Editing a nanobody against a response regulatory domain

The target is a response regulatory domain-containing protein from Gammaproteobacteria.

Target sequence: MENNKSGTILVVEDEPGVRDVAVQMLEFAGFDVIEAVDAASGLQRFKENPQIDLVFTDVIMPGGTSGIEMSKEILVQNPHILILLATGYLDKAEALIDKAAHSSNIAGVAKPYDINIIPDLISSMISSASAEPL

Starting nanobody, numbered sequentially along the chain: QVQLVETGGGLVQPGGSLRLSCTASGFFSGFIELTWYRQAPGKQRELVAVIRGRGSRTNYTDSVRGRFTISRDNTKNMVYLQMNSLKPEDTAVYYCNVEGFRSWGQGTQVTVSS

Predicted starting complex, target first:
């Protein structure tokens, strides 16, 4: 079976084509995927779906709230959630996150990202967090 | 693009030491499990050492236990393999990777020879 990964991923991405590719890539790998188009809908889907293991989010989105701001709010509500940020400004995002509460659950990947690697990275994040008590 | 780059290999005499470095580019995380592997000529790639989580859990294959030490510097996004008391049997190309990744770096050659 090609889809041997497991977990529930919230994908937050405003561009429909990019979002569709991300959803398809993760579903093909075996993840359950919930999608949102912006930070507001991302927060709503998070509240509605306690089974979410990881949020995969773009950093820059329309509507004034960044993926980083959304992620900080999510982590206040549930400090065990894992965050994977996708950003064109990886070093800047890393520096901002290093100062944030619960930053140990946040990872980042540079855009453009390799769709062949993201499912493996997400799976590794989930399994690594499960093996290391907070 | 996500890459893991291995450095620090070289030629040493038996009993010598080397320190290998694994540098991640294109991603950051302070908790992902990272593993050093090695592949000797004509052999399958084998696990050498693993570091899990935030650096508190390590494990080693039996042939290197007590001689090799894996460590992590999360502030520099780097993982190291300190190799002491090197033996000719340790001659191999050394790779670092995240468990489950199907892409490999070029590795770094370690040669232990008198």
């Amino acid at each position: 079976m090609e889809n041997n990964k497991s977990g529930t991923i919230l994908v937050v991405e405003d561009e429909p084509g990019v979002r569709d590719v991300a959803v398809q890539m993760l579903e093909f790998a075996g993840f359950d995927v919930i999608e949102a188009v912006d930070a507001a809908s991302g927060l709503q889907r998070f509240k509605e779906n306690p089974q979410i293991d990881l949020v995969f989010t773009d950093v820059i989105m329309p509507g004034g709230t960044s993926g980083i701001e959304m992620s900080k709010e999510i982590l206040v509500q549930n400090p065990h959630i894992l965050i994977l940020l996708a950003t064109g400004y990886l070093d800047k995002a890393e520096a901002l996150i290093d100062k944030a509460a619960h930053s140990s659950n946040i990872a980042g990947v540079a855009k453009p990202y390799d769709i062949n690697i993201i499912p493996d990275l997400i799976s590794s994040m989930i399994s690594s967090a499960s093996a290391e008590p907070l | 693009q996500v890459q893991l780059v291995e450095t620090g290999g070289g030629l040493v005499q038996p009993g010598g030491s080397l320190r290998l470095s694994c540098t991640a580019s294109g991603f950051f995380s302070g908790f992902i499990e990272l593993t050093w592997y090695r592949q000797a000529p004509g052999k399958q790639r084998e696990l050498v050492a693993v570091i899990r989580g935030r650096g508190s859990r390590t494990n080693y294959t039996d042939s290197v236990r007590g001689r090799f030490t894996i460590s992590r510097d999360n502030t520099k996004n780097m993982v190291y393999l300190q190799m002491n008391s090197l033996k000719p049997e340790d001659t191999a190309v050394y790779y670092c990777n995240v468990e489950g990744f199907r892409s490999w770096g070029q590795g770094t050659q370690v040669t232990v020879s008198s």

All structures and binding changes here are computed predictions, and none was checked by measurement.

Problem: What happens when the starting nanobody receives Phe31Gln/Ile32Val in CDR1?

Solution: The pair is predicted to be harmless but no help. Phe31 lies against the target's Leu82, Ser104, Asn105 and Met125. Gln31 keeps only Ser104 of these, hydrogen bonding to its backbone, and adds a backbone hydrogen bond to target Ser128. Val32 retains the target's Met125 and also meets Ser124. Polar gains may offset lost hydrophobic contact. The starting design remains the current lead.

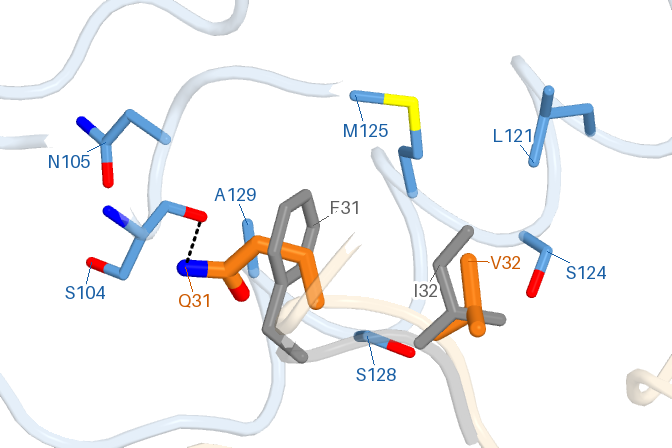
Phe31Gln/Ile32Val near target Ser104, Met125 and Ser128, with old side chains gray, new ones orange and target residues blue. In every panel, a dashed line is a polar contact in that particular model; the discussion ignores those that don't recur across predictions.

Problem: How does Glu33Asp/Phe101Leu, shortening side chains in CDR1 and CDR3, compare?

Solution: Predicted affinity increases. Asp33 keeps the backbone hydrogen bond to target Ser128 and now rests against that residue too. Phe101 covers the target's Ile117, Asp120 and Leu121, whereas Leu101 holds only Ile117. Elsewhere, binder Phe31 gains target Ile106 and Ala107, and binder Arg52 reaches Leu134. Smaller side chains may let the loops settle differently, though neither edit can be credited alone. This variant becomes the current lead.

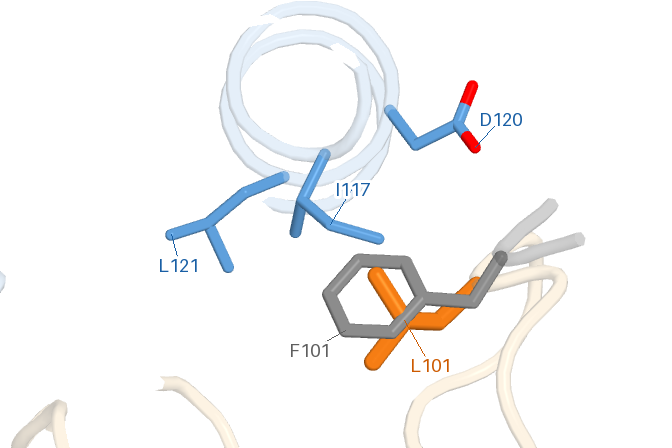
Phe101Leu beside target Ile117, Asp120 and Leu121.

Problem: What follows from Phe27Gly/Phe28Ala, which removes neighboring rings from CDR1?

Solution: The variant ranks far lower, and it cannot be placed reliably on the target. In the current lead, Phe27 only grazes the target, but Phe28 lies among target Leu90, Ala93, Glu94, Ala107 and Gly108, with a backbone hydrogen bond to Gly108. Losing that large hydrophobic anchor is a plausible cause, although glycine may also loosen the loop. Neither edit is kept.

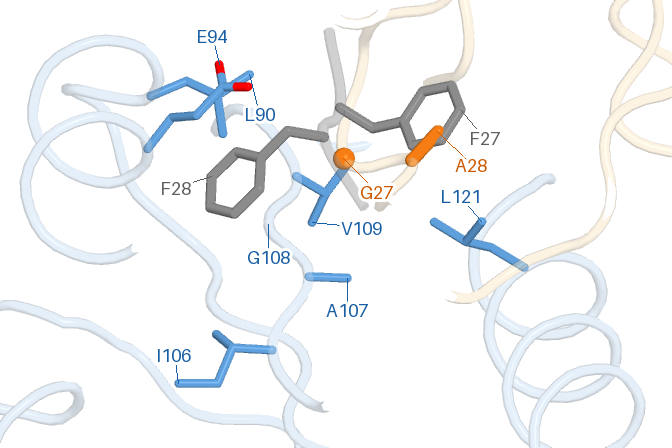
Phe27Gly/Phe28Ala laid onto the earlier design's pose, near target Leu90, Glu94, Gly108 and Val109.

Problem: How does the interface respond to Arg102Lys/Ser103Ile in CDR3?

Solution: The predicted effect is negative. Arg102 forms salt bridges with the target's Glu2 and Asp120, despite the nearby positive charge of target Lys5. Lys102 has no lasting contact, while Ile103 simply touches target Ile117 as serine did. Binder Phe31 and Arg52 also lose their recent gains. Charge alone may not reproduce what arginine's broad, hydrogen-bonding tip does here. The current lead stands.

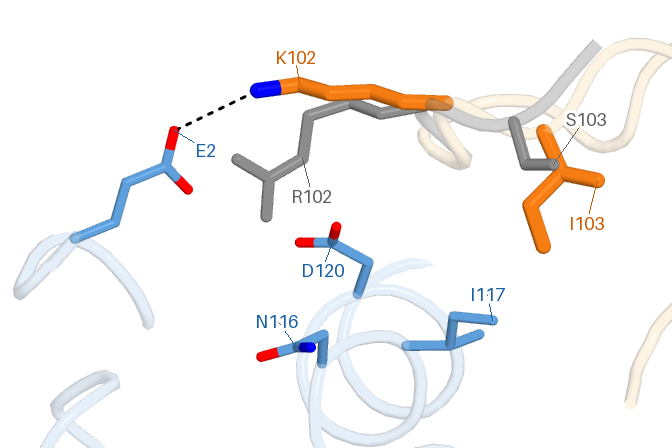
Arg102Lys/Ser103Ile with target Glu2, Ile117 and Asp120.

Problem: What does Gly30Ser/Arg54Lys do across CDR1 and CDR2?

Solution: The ranking is essentially unchanged. Gly30 has no steady partner, and Ser30 merely brushes target Ser104. Lys54 hydrogen bonds to target Asn105 just as Arg54 does, suggesting that either long donor can serve. The edits are not carried forward.

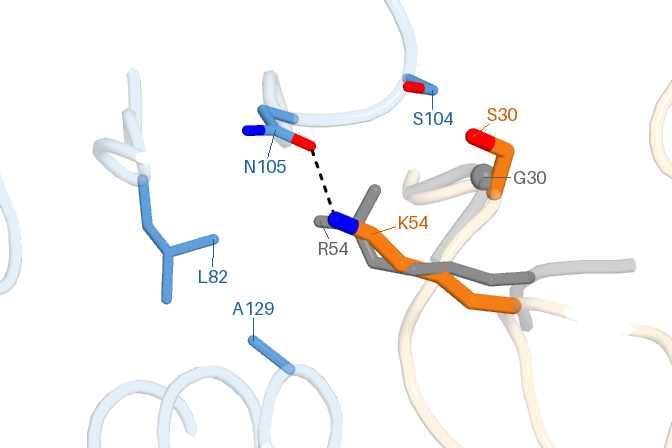
Gly30Ser/Arg54Lys near target Ser104 and Asn105.

Problem: What is the effect of putting branched aliphatic residues into CDR1 with Phe31Ile/Ile32Val?

Solution: The modelled interface improves. Ile31 gives up the ring's contacts with target Asn105, Ile106 and Ala107, keeps Leu82 and Met125, and adds Ala129 and a backbone hydrogen bond to Ser128. Val32 again adds target Ser124, and binder Arg54 reaches the backbone of target Glu132. The earlier glutamine pairing brought no gain, so a compact hydrophobic residue at 31 may suit this partly nonpolar patch, although the two backgrounds differ. Both edits enter the current lead.

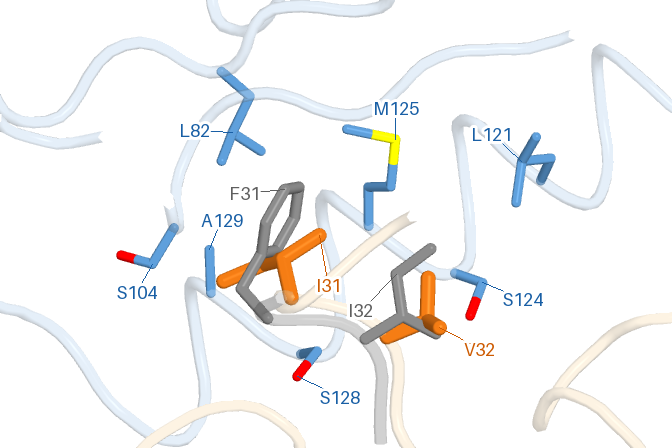
Phe31Ile/Ile32Val beside target Leu82, Ser124, Met125 and Ala129.

Problem: What comes of relocating a CDR3 arginine through Glu99Arg/Arg102Ser?

Solution: Predicted affinity stays about level. Residue 99 keeps its backbone hydrogen bond to target Ser124. Ser102 loses the salt bridge to target Asp120, but also escapes the like charge of Lys5, and binder Val50 and Arg52 pick up target Leu134. These changes may cancel, and they show that Arg102 is not indispensable in the model. The current lead is retained.

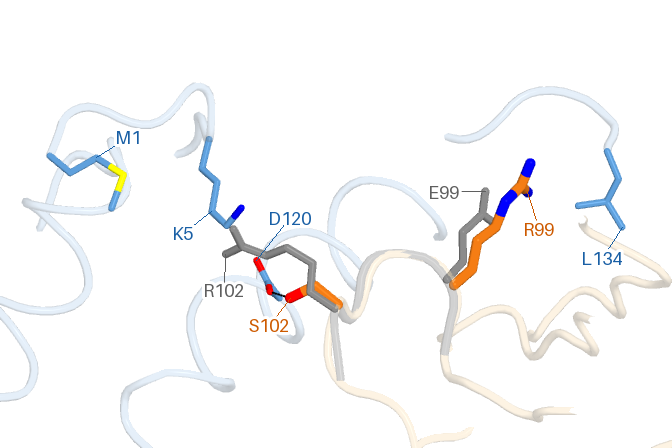
Glu99Arg/Arg102Ser with target Lys5, Asp120 and Leu134.

Problem: How does Gly30Pro/Glu99Lys fare, with one edit in CDR1 and one in CDR3?

Solution: This variant ranks higher. Pro30 settles against target Ser104, which glycine hardly reached, and may also stiffen the loop. Lys99 keeps the backbone hydrogen bond to target Ser124; its positive charge might suit a target rich in acidic residues, but no new salt bridge appears. Binder Val50 gains target Leu134, and Arg52 bonds to the backbone of target Glu132. The edits share the credit and join the current lead.

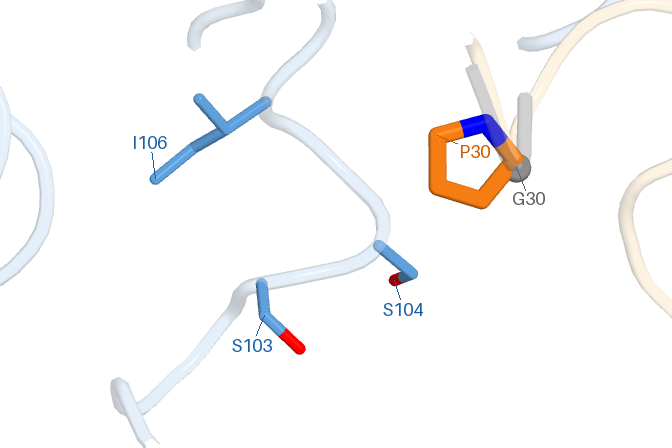
Gly30Pro near target Ser103, Ser104 and Ile106.

Problem: What happens with the polar replacements Phe28Asn/Leu101Lys?

Solution: The pair is predicted to be very harmful, leaving no trustworthy model of the complex. In the current lead, Phe28 sits against target Leu90, Glu94, Ala107 and Gly108, while Leu101 now spans target Ile117, Asp120 and Leu121. An amide and a charged amine probably cover these largely nonpolar surfaces poorly, but their separate costs are unknown. Both are discarded.

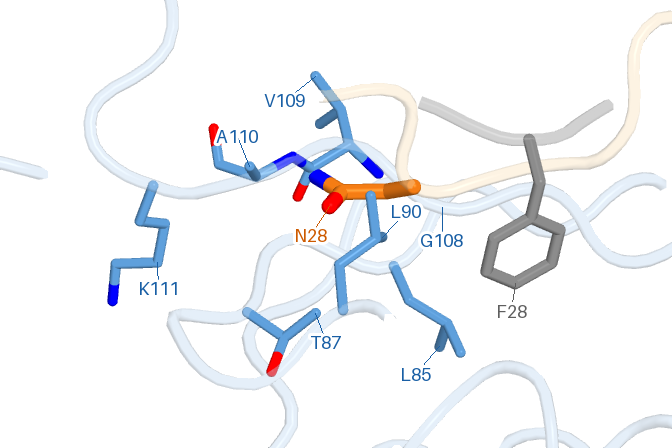
Phe28Asn laid onto the earlier design's pose, near target Leu90, Gly108 and Val109.

Problem: Where does Ser29Ile/Arg102Asn, editing CDR1 and CDR3, leave the design?

Solution: Predicted affinity decreases. Ser29 only skims target Ala107 and Met125, whereas Ile29 presses against both and against Leu121. Asn102, however, loses the salt bridges to target Glu2 and Asp120 and the backbone hydrogen bond to Asp120. That loss may outweigh the added hydrophobic contact, but serine at 102 was tolerated alongside Arg99, so Ile29 could also contribute. The current lead holds.

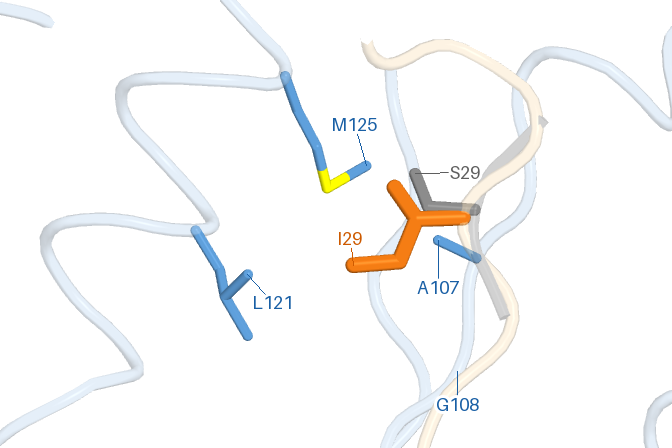
Ser29Ile beside target Ala107, Leu121 and Met125.

Problem: What results from Asn59Met in CDR2 and Val98Gln in CDR3, combined as Asn59Met/Val98Gln?

Solution: The modelled interface deteriorates sharply. Asn59 touches the target's final residue, Leu134, and hydrogen bonds to its backbone; methionine's side chain cannot donate that bond and makes only glancing contact. Residue 98 hardly meets the target in either form, yet binder Leu101 loses target Leu121 and Arg102 loses its backbone bond to Asp120. Gln98 may therefore disturb CDR3 indirectly. The variant is set aside.

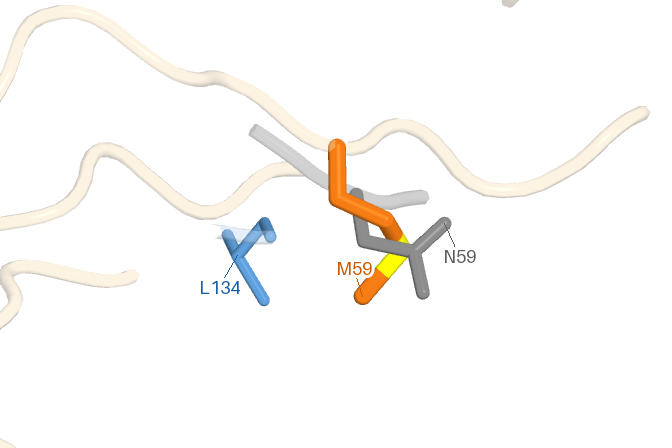
Asn59Met next to target Leu134.

Problem: How do adjacent arginines in CDR1, Phe28Arg/Ser29Arg, affect the complex?

Solution: The predicted effect is strongly negative, with no dependable binding arrangement. The edits replace the ring beside target Leu90 and Gly108 and the small serine near Ala107 and Met125. Long, charged side chains would probably be costly to bury there. Each replacement of Phe28 so far has had this outcome, though always with a second edit. The current lead is unchanged.

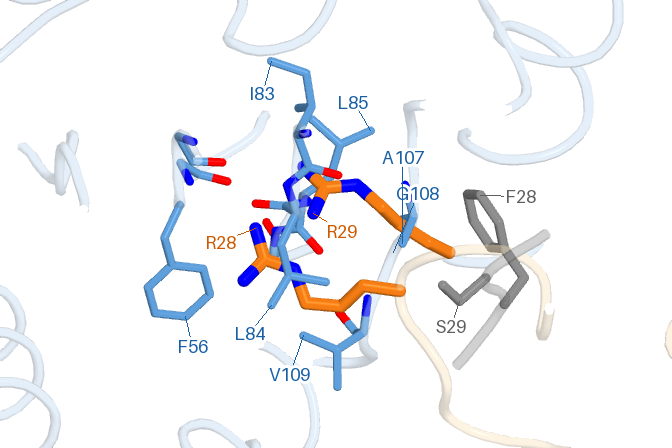
Phe28Arg/Ser29Arg laid onto the earlier design's pose, near target Leu85, Ala107, Gly108 and Val109.

Problem: What about Asp33Glu/Thr58Phe, which restores the original CDR1 glutamate and adds a ring to CDR2?

Solution: It ranks much lower. Glu33 keeps the backbone hydrogen bond to target Ser128, and Phe58 loses threonine's faint contact with target Leu134. Those direct changes hardly explain so large a drop. However, binder Val50 and Arg52 both release Leu134, and Arg52 loses its bond to target Glu132, so either larger side chain may displace the target's tail. Asp33 and Thr58 stay.

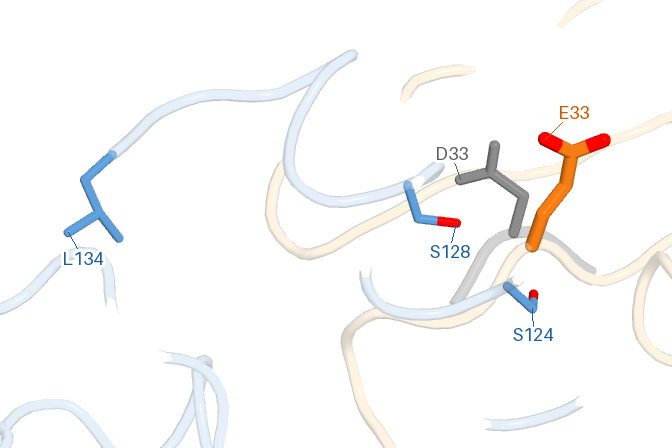
Asp33Glu with target Ser124, Ser128 and Leu134.

Problem: How does a more hydrophobic CDR2, Arg52Trp/Asn59Leu, perform?

Solution: The change is predicted to be harmful. Arg52 lies along target Ala131 and Leu134 and hydrogen bonds to the backbone of Glu132; Trp52 only leans on Glu132. Leu59 loses asparagine's contact and hydrogen bond with Leu134, and binder Val50 lets go of that residue too. The tail's exposed backbone seems to favor well-placed donors over hydrophobic bulk. Neither edit is adopted.

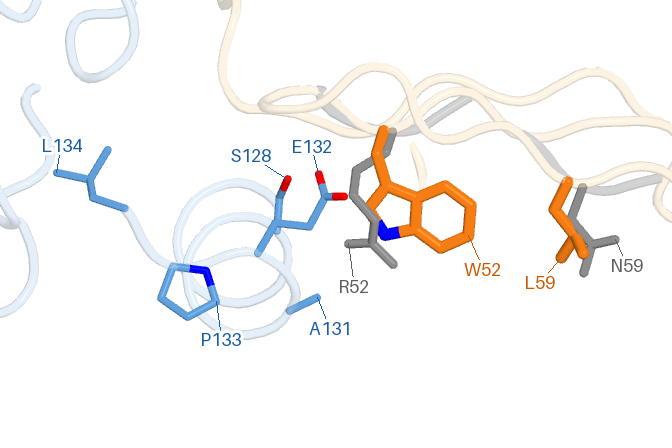
Arg52Trp/Asn59Leu along target Ala131, Glu132, Pro133 and Leu134.

Problem: What happens when Val32Lys/Leu101Glu brings opposite charges into CDR1 and CDR3?

Solution: Predicted affinity decreases steeply, and the binder's placement becomes uncertain. Val32 had rested on target Ser124 and Met125, and Leu101 on target Ile117, Asp120 and Leu121. Both edits put charge against the hydrophobic face of one helix, which is probably unfavorable, and Glu101 might also repel Asp120. The current lead keeps its valine and leucine.

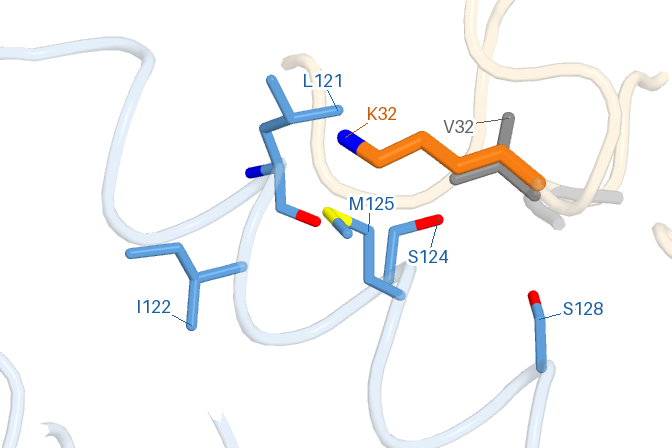
Val32Lys laid onto the earlier design's pose, near target Leu121, Ser124 and Met125.

Problem: What is the result of Phe27Val/Arg57Ile in CDR1 and CDR2?

Solution: The variant ranks lower. Val27 still touches target Val109, as Phe27 does, and Ile57 loses only arginine's light contacts with target Pro133 and Leu134. Binder Asn59, though, no longer bonds to the Leu134 backbone. A looser hold on the tail may be responsible, or the smaller residue 27 may support CDR1 less well. These edits are dropped.

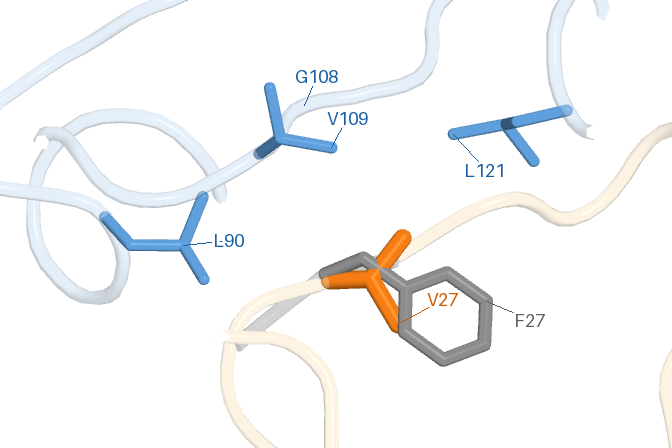
Phe27Val near target Leu90, Gly108 and Val109.

The best design overall carries Gly30Pro/Phe31Ile/Ile32Val/Glu33Asp/Glu99Lys/Phe101Leu. It ranks far higher than the start, and its interface is predicted with confidence.

Final sequence: QVQLVETGGGLVQPGGSLRLSCTASGFFSPIVDLTWYRQAPGKQRELVAVIRGRGSRTNYTDSVRGRFTISRDNTKNMVYLQMNSLKPEDTAVYYCNVKGLRSWGQGTQVTVSS

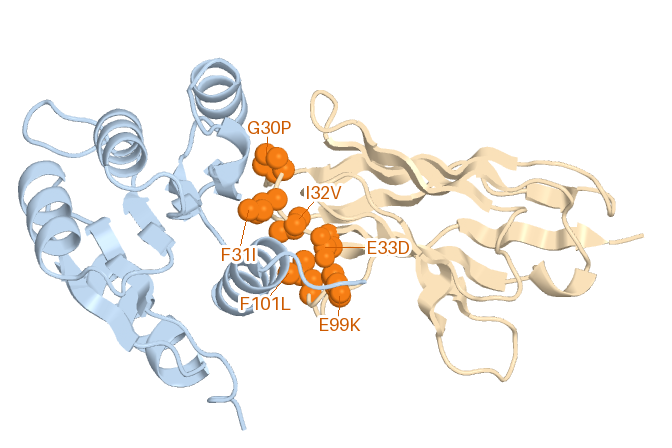
The whole final complex, with the target pale blue, the binder pale orange and side chains that differ from the start as orange spheres.

For this target, the predictions favor a CDR1 that lies along the strand, with binder Gly26 and Phe28 bonding to the backbones of target Ala110 and Gly108, and aromatic rings retained at 27 and 28. They favor proline at binder position 30, compact hydrophobic residues at 31 and 32 against target Met125, and a short aspartate at 33 beside Ser128. In CDR3, they favor Leu101 on target Ile117 and Leu121, with Lys99 by Ser124 and Arg102 by Asp120, although that arginine is replaceable in one context. In CDR2, the donors Arg52 and Asn59 suit the backbone of the target's tail.

Because the edits came in pairs, these preferences are inferences. The predictions argue against shrinking Phe28, putting polar or charged side chains at binder positions 28, 32 and 101, and trading the tail's hydrogen bonds for hydrophobic bulk.